Side-chain changes in a minibinder against mRNA interferase

The starting design was a minibinder of 91 residues, modelled with its first helix lying against the target, mRNA interferase, and its second helix and a loop lending support. Every structure and every effect on binding described here was computed rather than measured.

The target sequence: MKQGEIWELYLNPTKGSEQNGRRPAVIISGDMLNKYLQVVIVCPLTTSIKNYKGNLILKPNAKNGLSKISEVLTFHVRSVSKTRLEQKIGEIPLKDIEVIKKTLNDILKY

The starting binder: SEAAIRHLNGDRKLLISLEKMAFIDLTALLRQARKDGDKKDAARAQKQAKAVRKNFKKNAKGLKGLPEVKPSVKRKLSRLVAFMDSVDLDN

Here is the predicted structure of the unmutated complex.
């Protein structure tokens, strides 16, 4: 599991959740954290495009393995157990990770 | 390298923020569910808050074991563990 990889993620409901089931998510945490911890930090993707300011829009291509235009839901960033990452779909380039991380820094000011 | 250390400490801070927000949100949901008499939602929120606490304590130990943890980040990790332990979830 490496930074920039897109994985199919299984989310269990927490409160009759609207976001249960399988969703793609992109790993934004760095390779040191990803190698040594039981968790990774991800941003989920959606095909329900809202085009929020700062969110990255991904067009399907051979590298990212997406089938539909997708929005990276930066505000929905979360930590997840590696056991919830079921299948690698593809990956995005470092330049896209830098955009996502810049938006996160603006939102979270970390 | 210095860049890799900066990225790792950035990831540490992000994880602290995410786990803190998740725990606070779950304890708020737990308190509201108990106030409303919703025993099913209260039990669910309690279980999830306990899981977040347990998992963060494990992850905090792992984060401290990785190289070049900044003293300020180490303090934030310890403070969040102490905060989580201070909250009565069995109320």
């Amino acid at each position: 599991m490496k930074q920039g990889e897109i994985w199919e993620l299984y989310l269990n409901p927490t409160k009759g959740s609207e976001q249960n089931g399988r969703r793609p998510a992109v790993i934004i945490s760095g390779d040191m954290l990803n190698k040594y911890l039981q968790v990774v930090i991800v941003c989920p993707l959606t095909t329900s495009i809202k085009n929020y300011k700062g969110n990255l829009i991904l067009k399907p291509n051979a590298k990212n393995g997406l089938s539909k235009i997708s929005e990276v839901l930066t505000f929905h960033v979360r930590s997840v157990s590696k056991t919830r990452l079921e299948q690698k779909i593809g990956e995005i380039p470092l330049k896209d990770i830098e955009v996502i991380k810049k938006t996160l820094n603006d939102i979270l000011k970390y | 390298s210095e860049a890799a250390i900066r990225h790792l400490n950035g990831d540490r801070k992000l994880l602290i923020s995410l786990e803190k927000m998740a725990f606070i949100d779950l304890t708020a949901l737990l308190r509201q569910a108990r106030k409303d008499g919703d025993k099913k939602d209260a039990a669910r929120a309690q279980k999830q808050a306990k899981a977040v606490r347990k998992n963060f304590k494990k992850n905090a130990k792992g984060l401290k074991g990785l190289p070049e943890v900044k003293p300020s980040v180490k303090r934030k990790l310890s403070r969040l563990v102490a905060f989580m332990d201070s909250v009565d979830l069995d109320n």

Along the binder's first helix, Leu8, Leu14, Leu15 and Leu18 met a largely hydrophobic target surface that included Met32, Val39, Ile41 and Val77, while the binder's Asp11 and Glu19 supplied hydrogen bonds. Each mutant was made from the running best, initially this design, and compared with it.

1. L15K put lysine in place of a first-helix leucine that rested against the target's Val39. In this mutant, predicted recognition of the target was poorer. No reliable binding arrangement emerged, perhaps because a charged side chain is costly to bury beside valine.

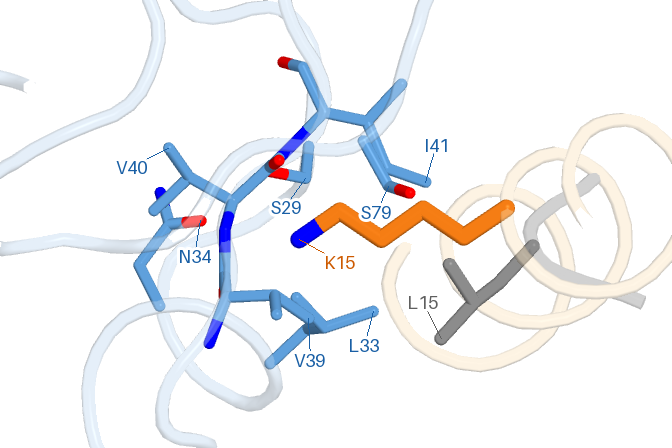
L15K laid onto the earlier design's pose, with the old side chain gray, the new one orange, and target residues including Leu33, Val39 and Ile41 blue. Each close-up shows one of several predicted models, with close polar atoms joined by dashes; the discussion ignores those that don't recur across predictions.

2. R44K changed a second-helix arginine that grazed the target's Lys15. The computed verdict was essentially unchanged binding, and Arg44 stayed. The lysine brushed the target's Thr14, and the binder's Leu29 lost contact with target Lys15, suggesting that this edge contributed little.

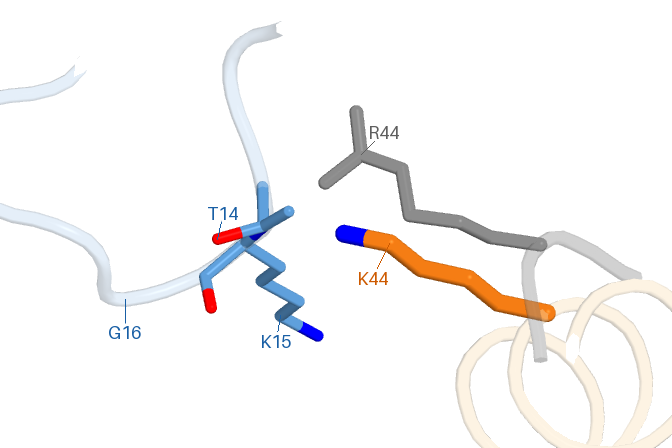
R44K with target Thr14, Lys15 and Gly16.

3. D11L replaced a first-helix aspartate that lay against the target's Ser29 and Leu33 and hydrogen-bonded to its Gly30 backbone. It left the binder's modelled hold looser than that of the running best. The mutant could not be placed with confidence; leucine probably suited the site poorly because it offered neither charge nor a hydrogen-bonding side chain.

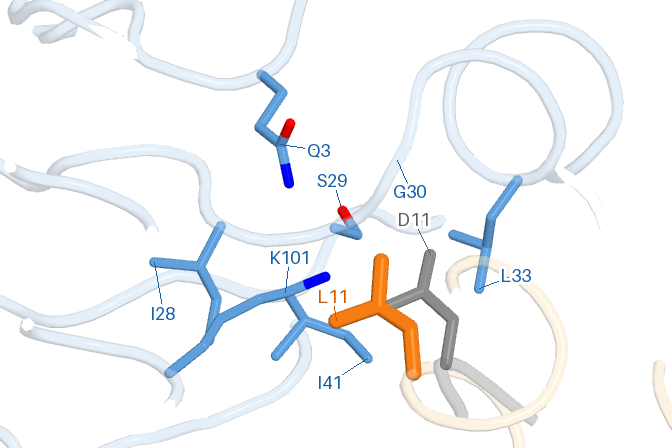
D11L laid onto the earlier pose, with target Ser29, Gly30 and Leu33.

4. L66F enlarged a binder loop residue that leaned on the target's Tyr36. With this change, affinity was predicted to fall. The binder's position became uncertain, so one can only suppose that the rigid ring fitted less easily than leucine.

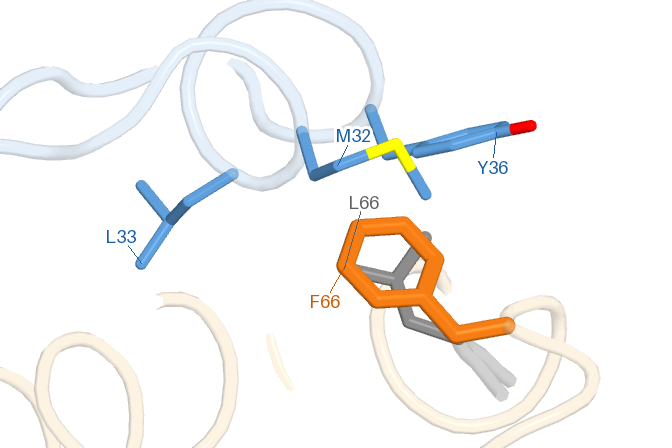
L66F with target Met32, Leu33 and Tyr36.

5. H7E put glutamate early in the first helix, where histidine had made no lasting target contact. Predicted recognition was far better, and H7E was carried forward. Glu7 hydrogen-bonded to the target's Gln3, lay against its Gly30 and formed a salt bridge with its Lys101. The gain probably came from giving an idle position a charge that complemented these polar neighbours.

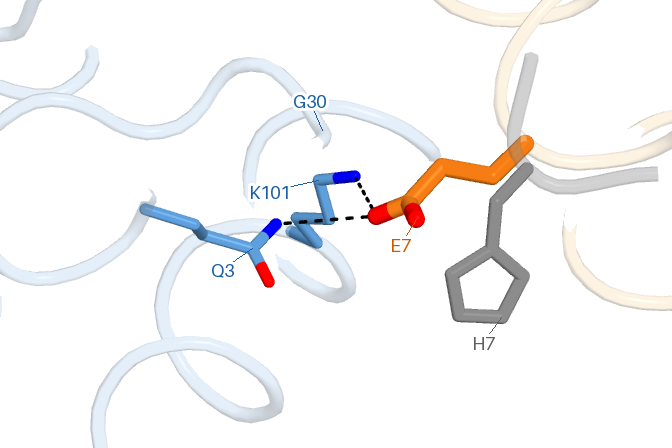
H7E with target Gln3, Gly30 and Lys101.

6. N59W replaced a second-helix asparagine that touched the target's Val39. The computed verdict was greatly reduced binding. There was no dependable pose to inspect, but tryptophan may have been too bulky for the space between this helix and the target.

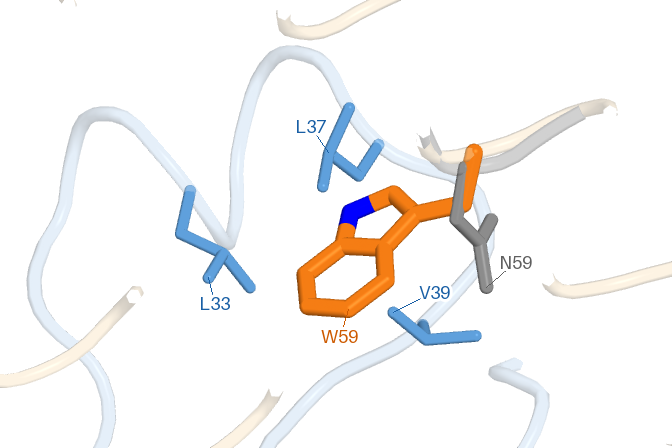
N59W laid onto the earlier pose, with target Leu33, Leu37 and Val39.

7. E19H changed the first-helix glutamate that hydrogen-bonded to the target's Ser79. It left the predicted hold about as it was, and Glu19 was retained. Histidine only skimmed that serine, while the binder's Lys13 and Leu14 gained contact with target Tyr110, and its Leu15 with target Leu33. These gains may have offset the lost bond, or the bond may have mattered little.

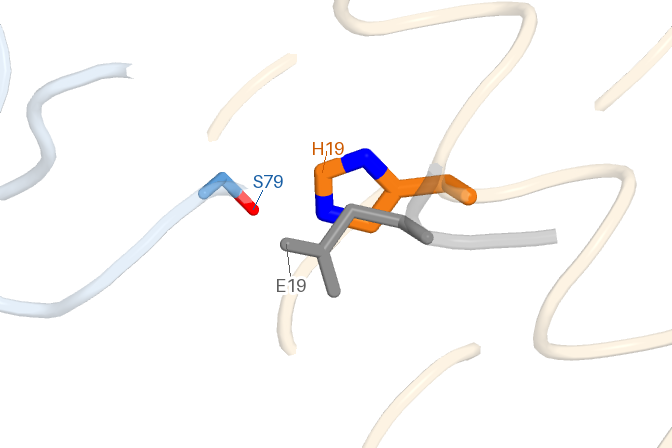
E19H with target Ser79.

8. E7P substituted proline for the glutamate that engaged the target's Gln3, Gly30 and Lys101. With proline there, affinity was expected to fall sharply. No trustworthy pose remained. Proline removed the charge and, lacking a backbone amide hydrogen, may also have disturbed the helix.

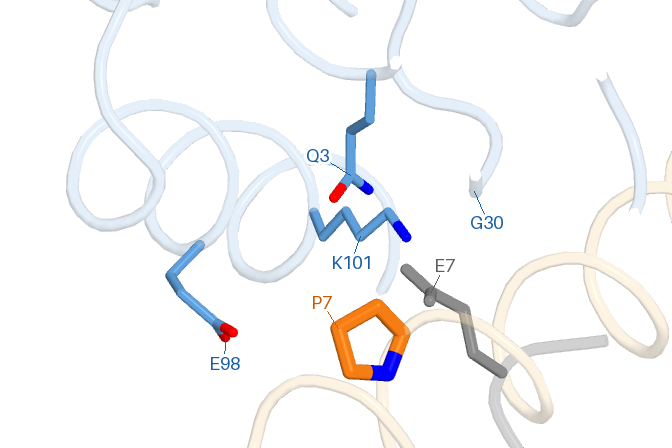
E7P with target Gln3, Gly30, Glu98 and Lys101.

9. E7L exchanged the same glutamate, the partner of target Gln3 and Lys101, for leucine. In this mutant, computed recognition was poorer. Leu7 made only glancing contact with the target's Lys101. Since leucine sits comfortably in helices, the loss pointed to the value of the carboxylate itself.

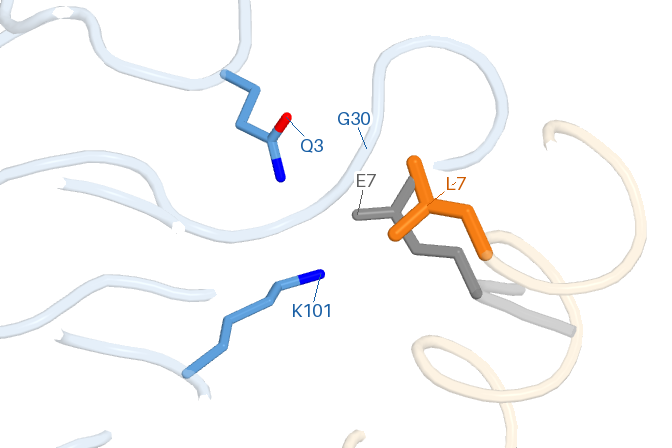
E7L with target Gln3, Gly30 and Lys101.

10. D11W replaced Asp11, which in the running best formed a salt bridge with the target's Lys101 as well as meeting its Ser29, Gly30 and Leu33. The predicted verdict was much weaker binding. The binder found no convincing placement, plausibly because a large neutral ring had displaced a compact charged group.

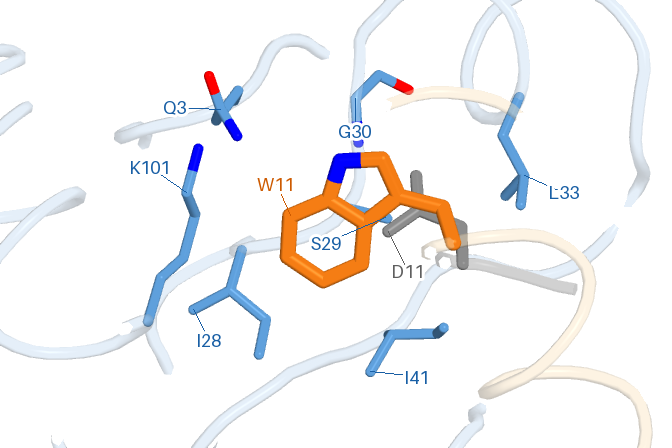
D11W with target Ser29, Gly30, Leu33 and Lys101.

11. D11T put threonine in place of that aspartate, beside the target's Gly30 and Lys101. It left the modelled hold far looser. The pose was unresolved, but the likely lesson was that a hydroxyl could not stand in for a carboxylate next to lysine.

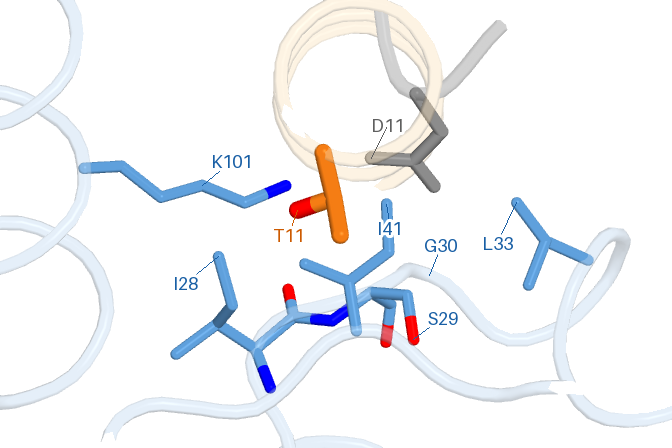
D11T laid onto the earlier pose, with target Ser29, Gly30 and Lys101.

12. D11S offered serine to the aspartate's target partners, Ser29, Gly30, Leu33 and Lys101. Affinity was predicted to drop steeply, and no clear arrangement was obtained. Serine was unlikely to crowd anything, which suggested that being small and polar was insufficient here.

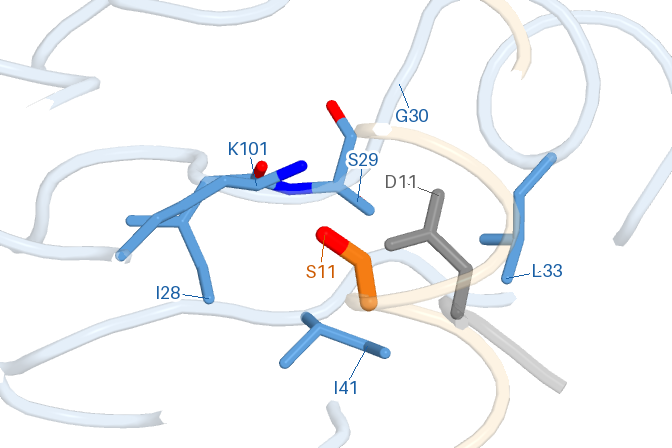
D11S laid onto the earlier pose, with target Gly30, Leu33 and Lys101.

13. D11V introduced valine where the aspartate linked the target's Gly30 backbone and Lys101. Predicted recognition was far poorer, with the binder's placement again in doubt. Valine's side chain could make neither polar interaction, and its branching near the backbone may also have strained the helix.

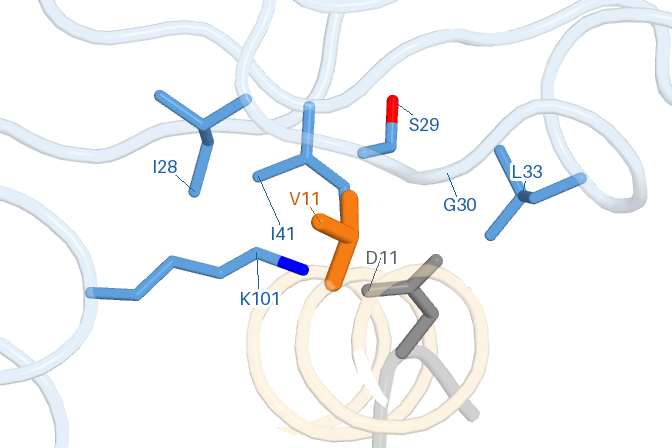
D11V laid onto the earlier pose, with target Ser29, Gly30 and Lys101.

14. S17Y changed a first-helix serine that had no consistent contact with the target. The computed verdict was improved binding, and S17Y joined H7E in the running best. Tyr17 settled against the target's Leu108 and Tyr110, its ring apparently covering a hydrophobic patch beyond serine's reach.

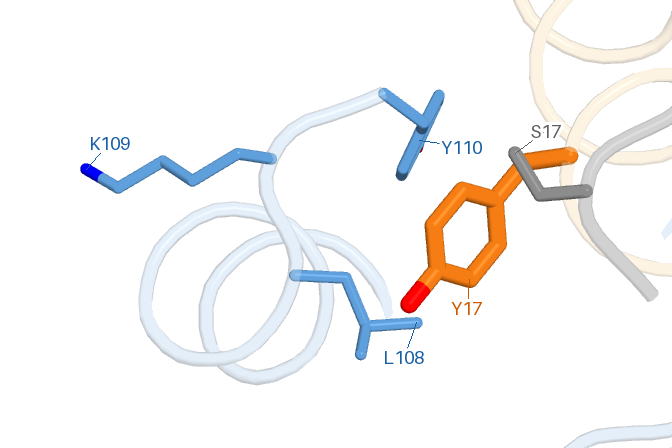
S17Y with target Leu108, Lys109 and Tyr110.

15. R12I replaced a first-helix arginine that had no regular target partner. It left the predicted hold far tighter and was carried forward. Ile12 itself only brushed the target's Leu33. Elsewhere, the binder's Ala4 and Glu68 gained contact with target Met32, while its Leu15 and Asn59 parted from target Val39. The binder may have shifted into a better seat, though the contacts did not explain so large a gain.

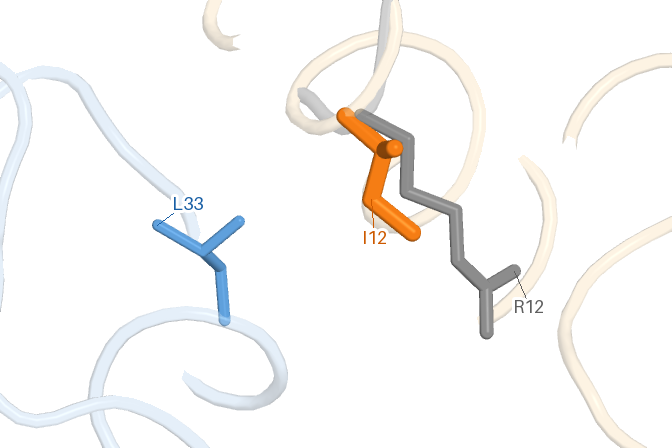
R12I with target Leu33.

16. L14F enlarged a first-helix leucine nestled against the target's Ile41 and Tyr110. With this change, affinity was expected to fall. Phe14 touched the target's Ile41, Val77, Leu104 and Leu108, and the binder's Leu15 regained target Val39, but binder positions 13 and 14 both lost target Tyr110. The ring perhaps reached its new neighbours at the expense of a better fit around that tyrosine.

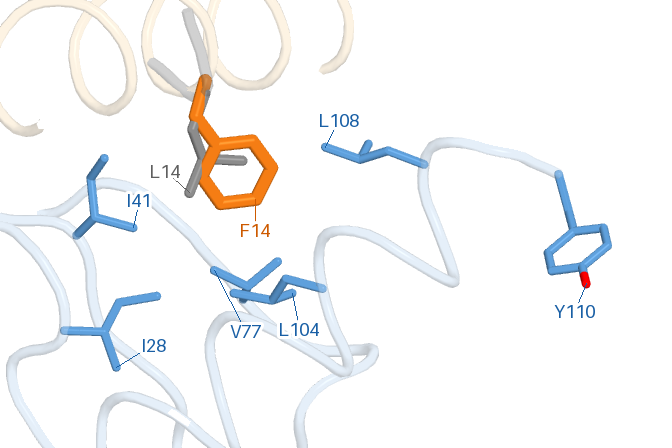
L14F with target Ile41, Val77, Leu104, Leu108 and Tyr110.

17. Y17H exchanged the tyrosine lying on the target's Leu108 and Tyr110 for histidine. Predicted recognition was more or less intact, and Tyr17 stayed. His17 kept only the contact with target Tyr110, suggesting that a ring against that residue supplied most of the benefit.

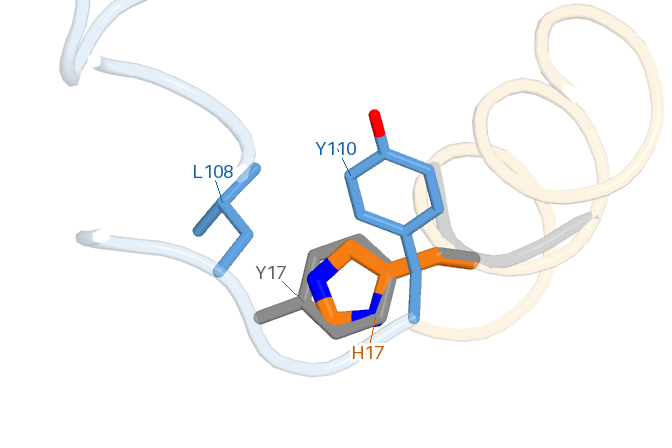
Y17H with target Leu108 and Tyr110.

18. D11H replaced the aspartate that met the target's Ser29, Gly30, Leu33 and Lys101. The computed verdict was sharply reduced binding. His11 kept the target's Ser29 and the hydrogen bond to its Gly30, but lost its Leu33 and the salt bridge. The binder's Ala4, Glu7 and Lys13 also lost touch with target Met32, Gly30 and Tyr110, respectively. The hydrogen bond alone seemed insufficient without aspartate's charge and compact shape.

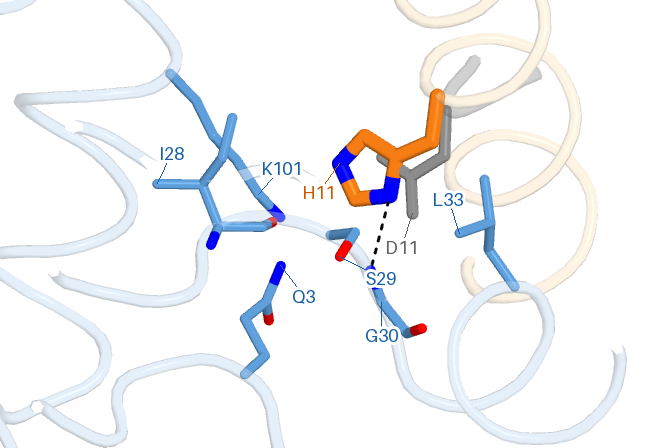
D11H with target Ser29, Gly30, Leu33 and Lys101.

19. I12F put phenylalanine in place of the isoleucine that grazed the target's Leu33. It left the modelled hold looser, and Ile12 was kept. Phe12 lay against the target's Leu33 and Leu37, and the binder's Leu8 gained target Tyr36. These added contacts did not account for the loss.

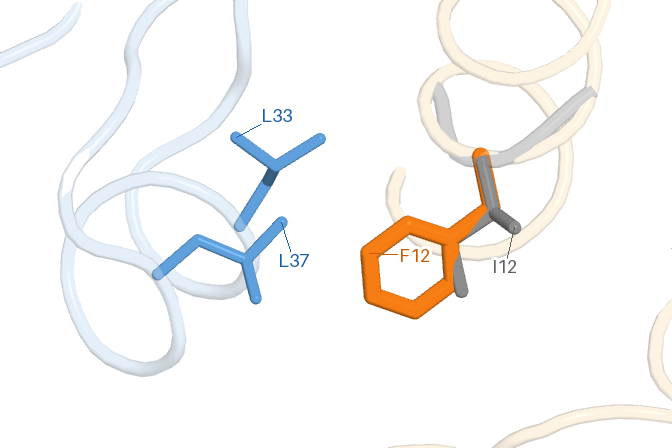
I12F with target Leu33 and Leu37.

The best design overall carried H7E, R12I and S17Y. It was predicted to bind far better than the start, with a confidently modelled interface.

Its sequence: SEAAIRELNGDIKLLIYLEKMAFIDLTALLRQARKDGDKKDAARAQKQAKAVRKNFKKNAKGLKGLPEVKPSVKRKLSRLVAFMDSVDLDN

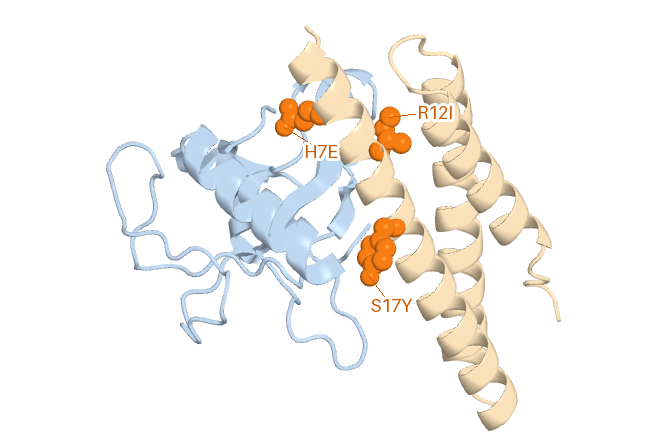
The whole final complex, with the target pale blue, the binder pale orange, and the side chains changed by H7E, R12I and S17Y as orange spheres.

So what did this target want from a binder? The predictions favored acidic side chains at binder positions 7 and 11, a helical turn apart, facing the target's Gly30 and Lys101. No replacement tried matched Asp11, and Glu7 outperformed histidine, leucine and proline. Further along that helix they favored aliphatic side chains, with isoleucine at 12 and leucine at 14 and 15, and then a ring at 17, tyrosine or histidine, against the target's Tyr110. The binder's Leu8, Leu18 and Leu63 also lined the modelled interface but were never varied, while positions 19 and 44 tolerated the changes tried.

The predictions disfavored removing either acid at binder positions 7 and 11, or placing lysine at 15. They also ran against phenylalanine at 12, 14 or 66 and tryptophan at 59, even where the larger side chain touched more of the target.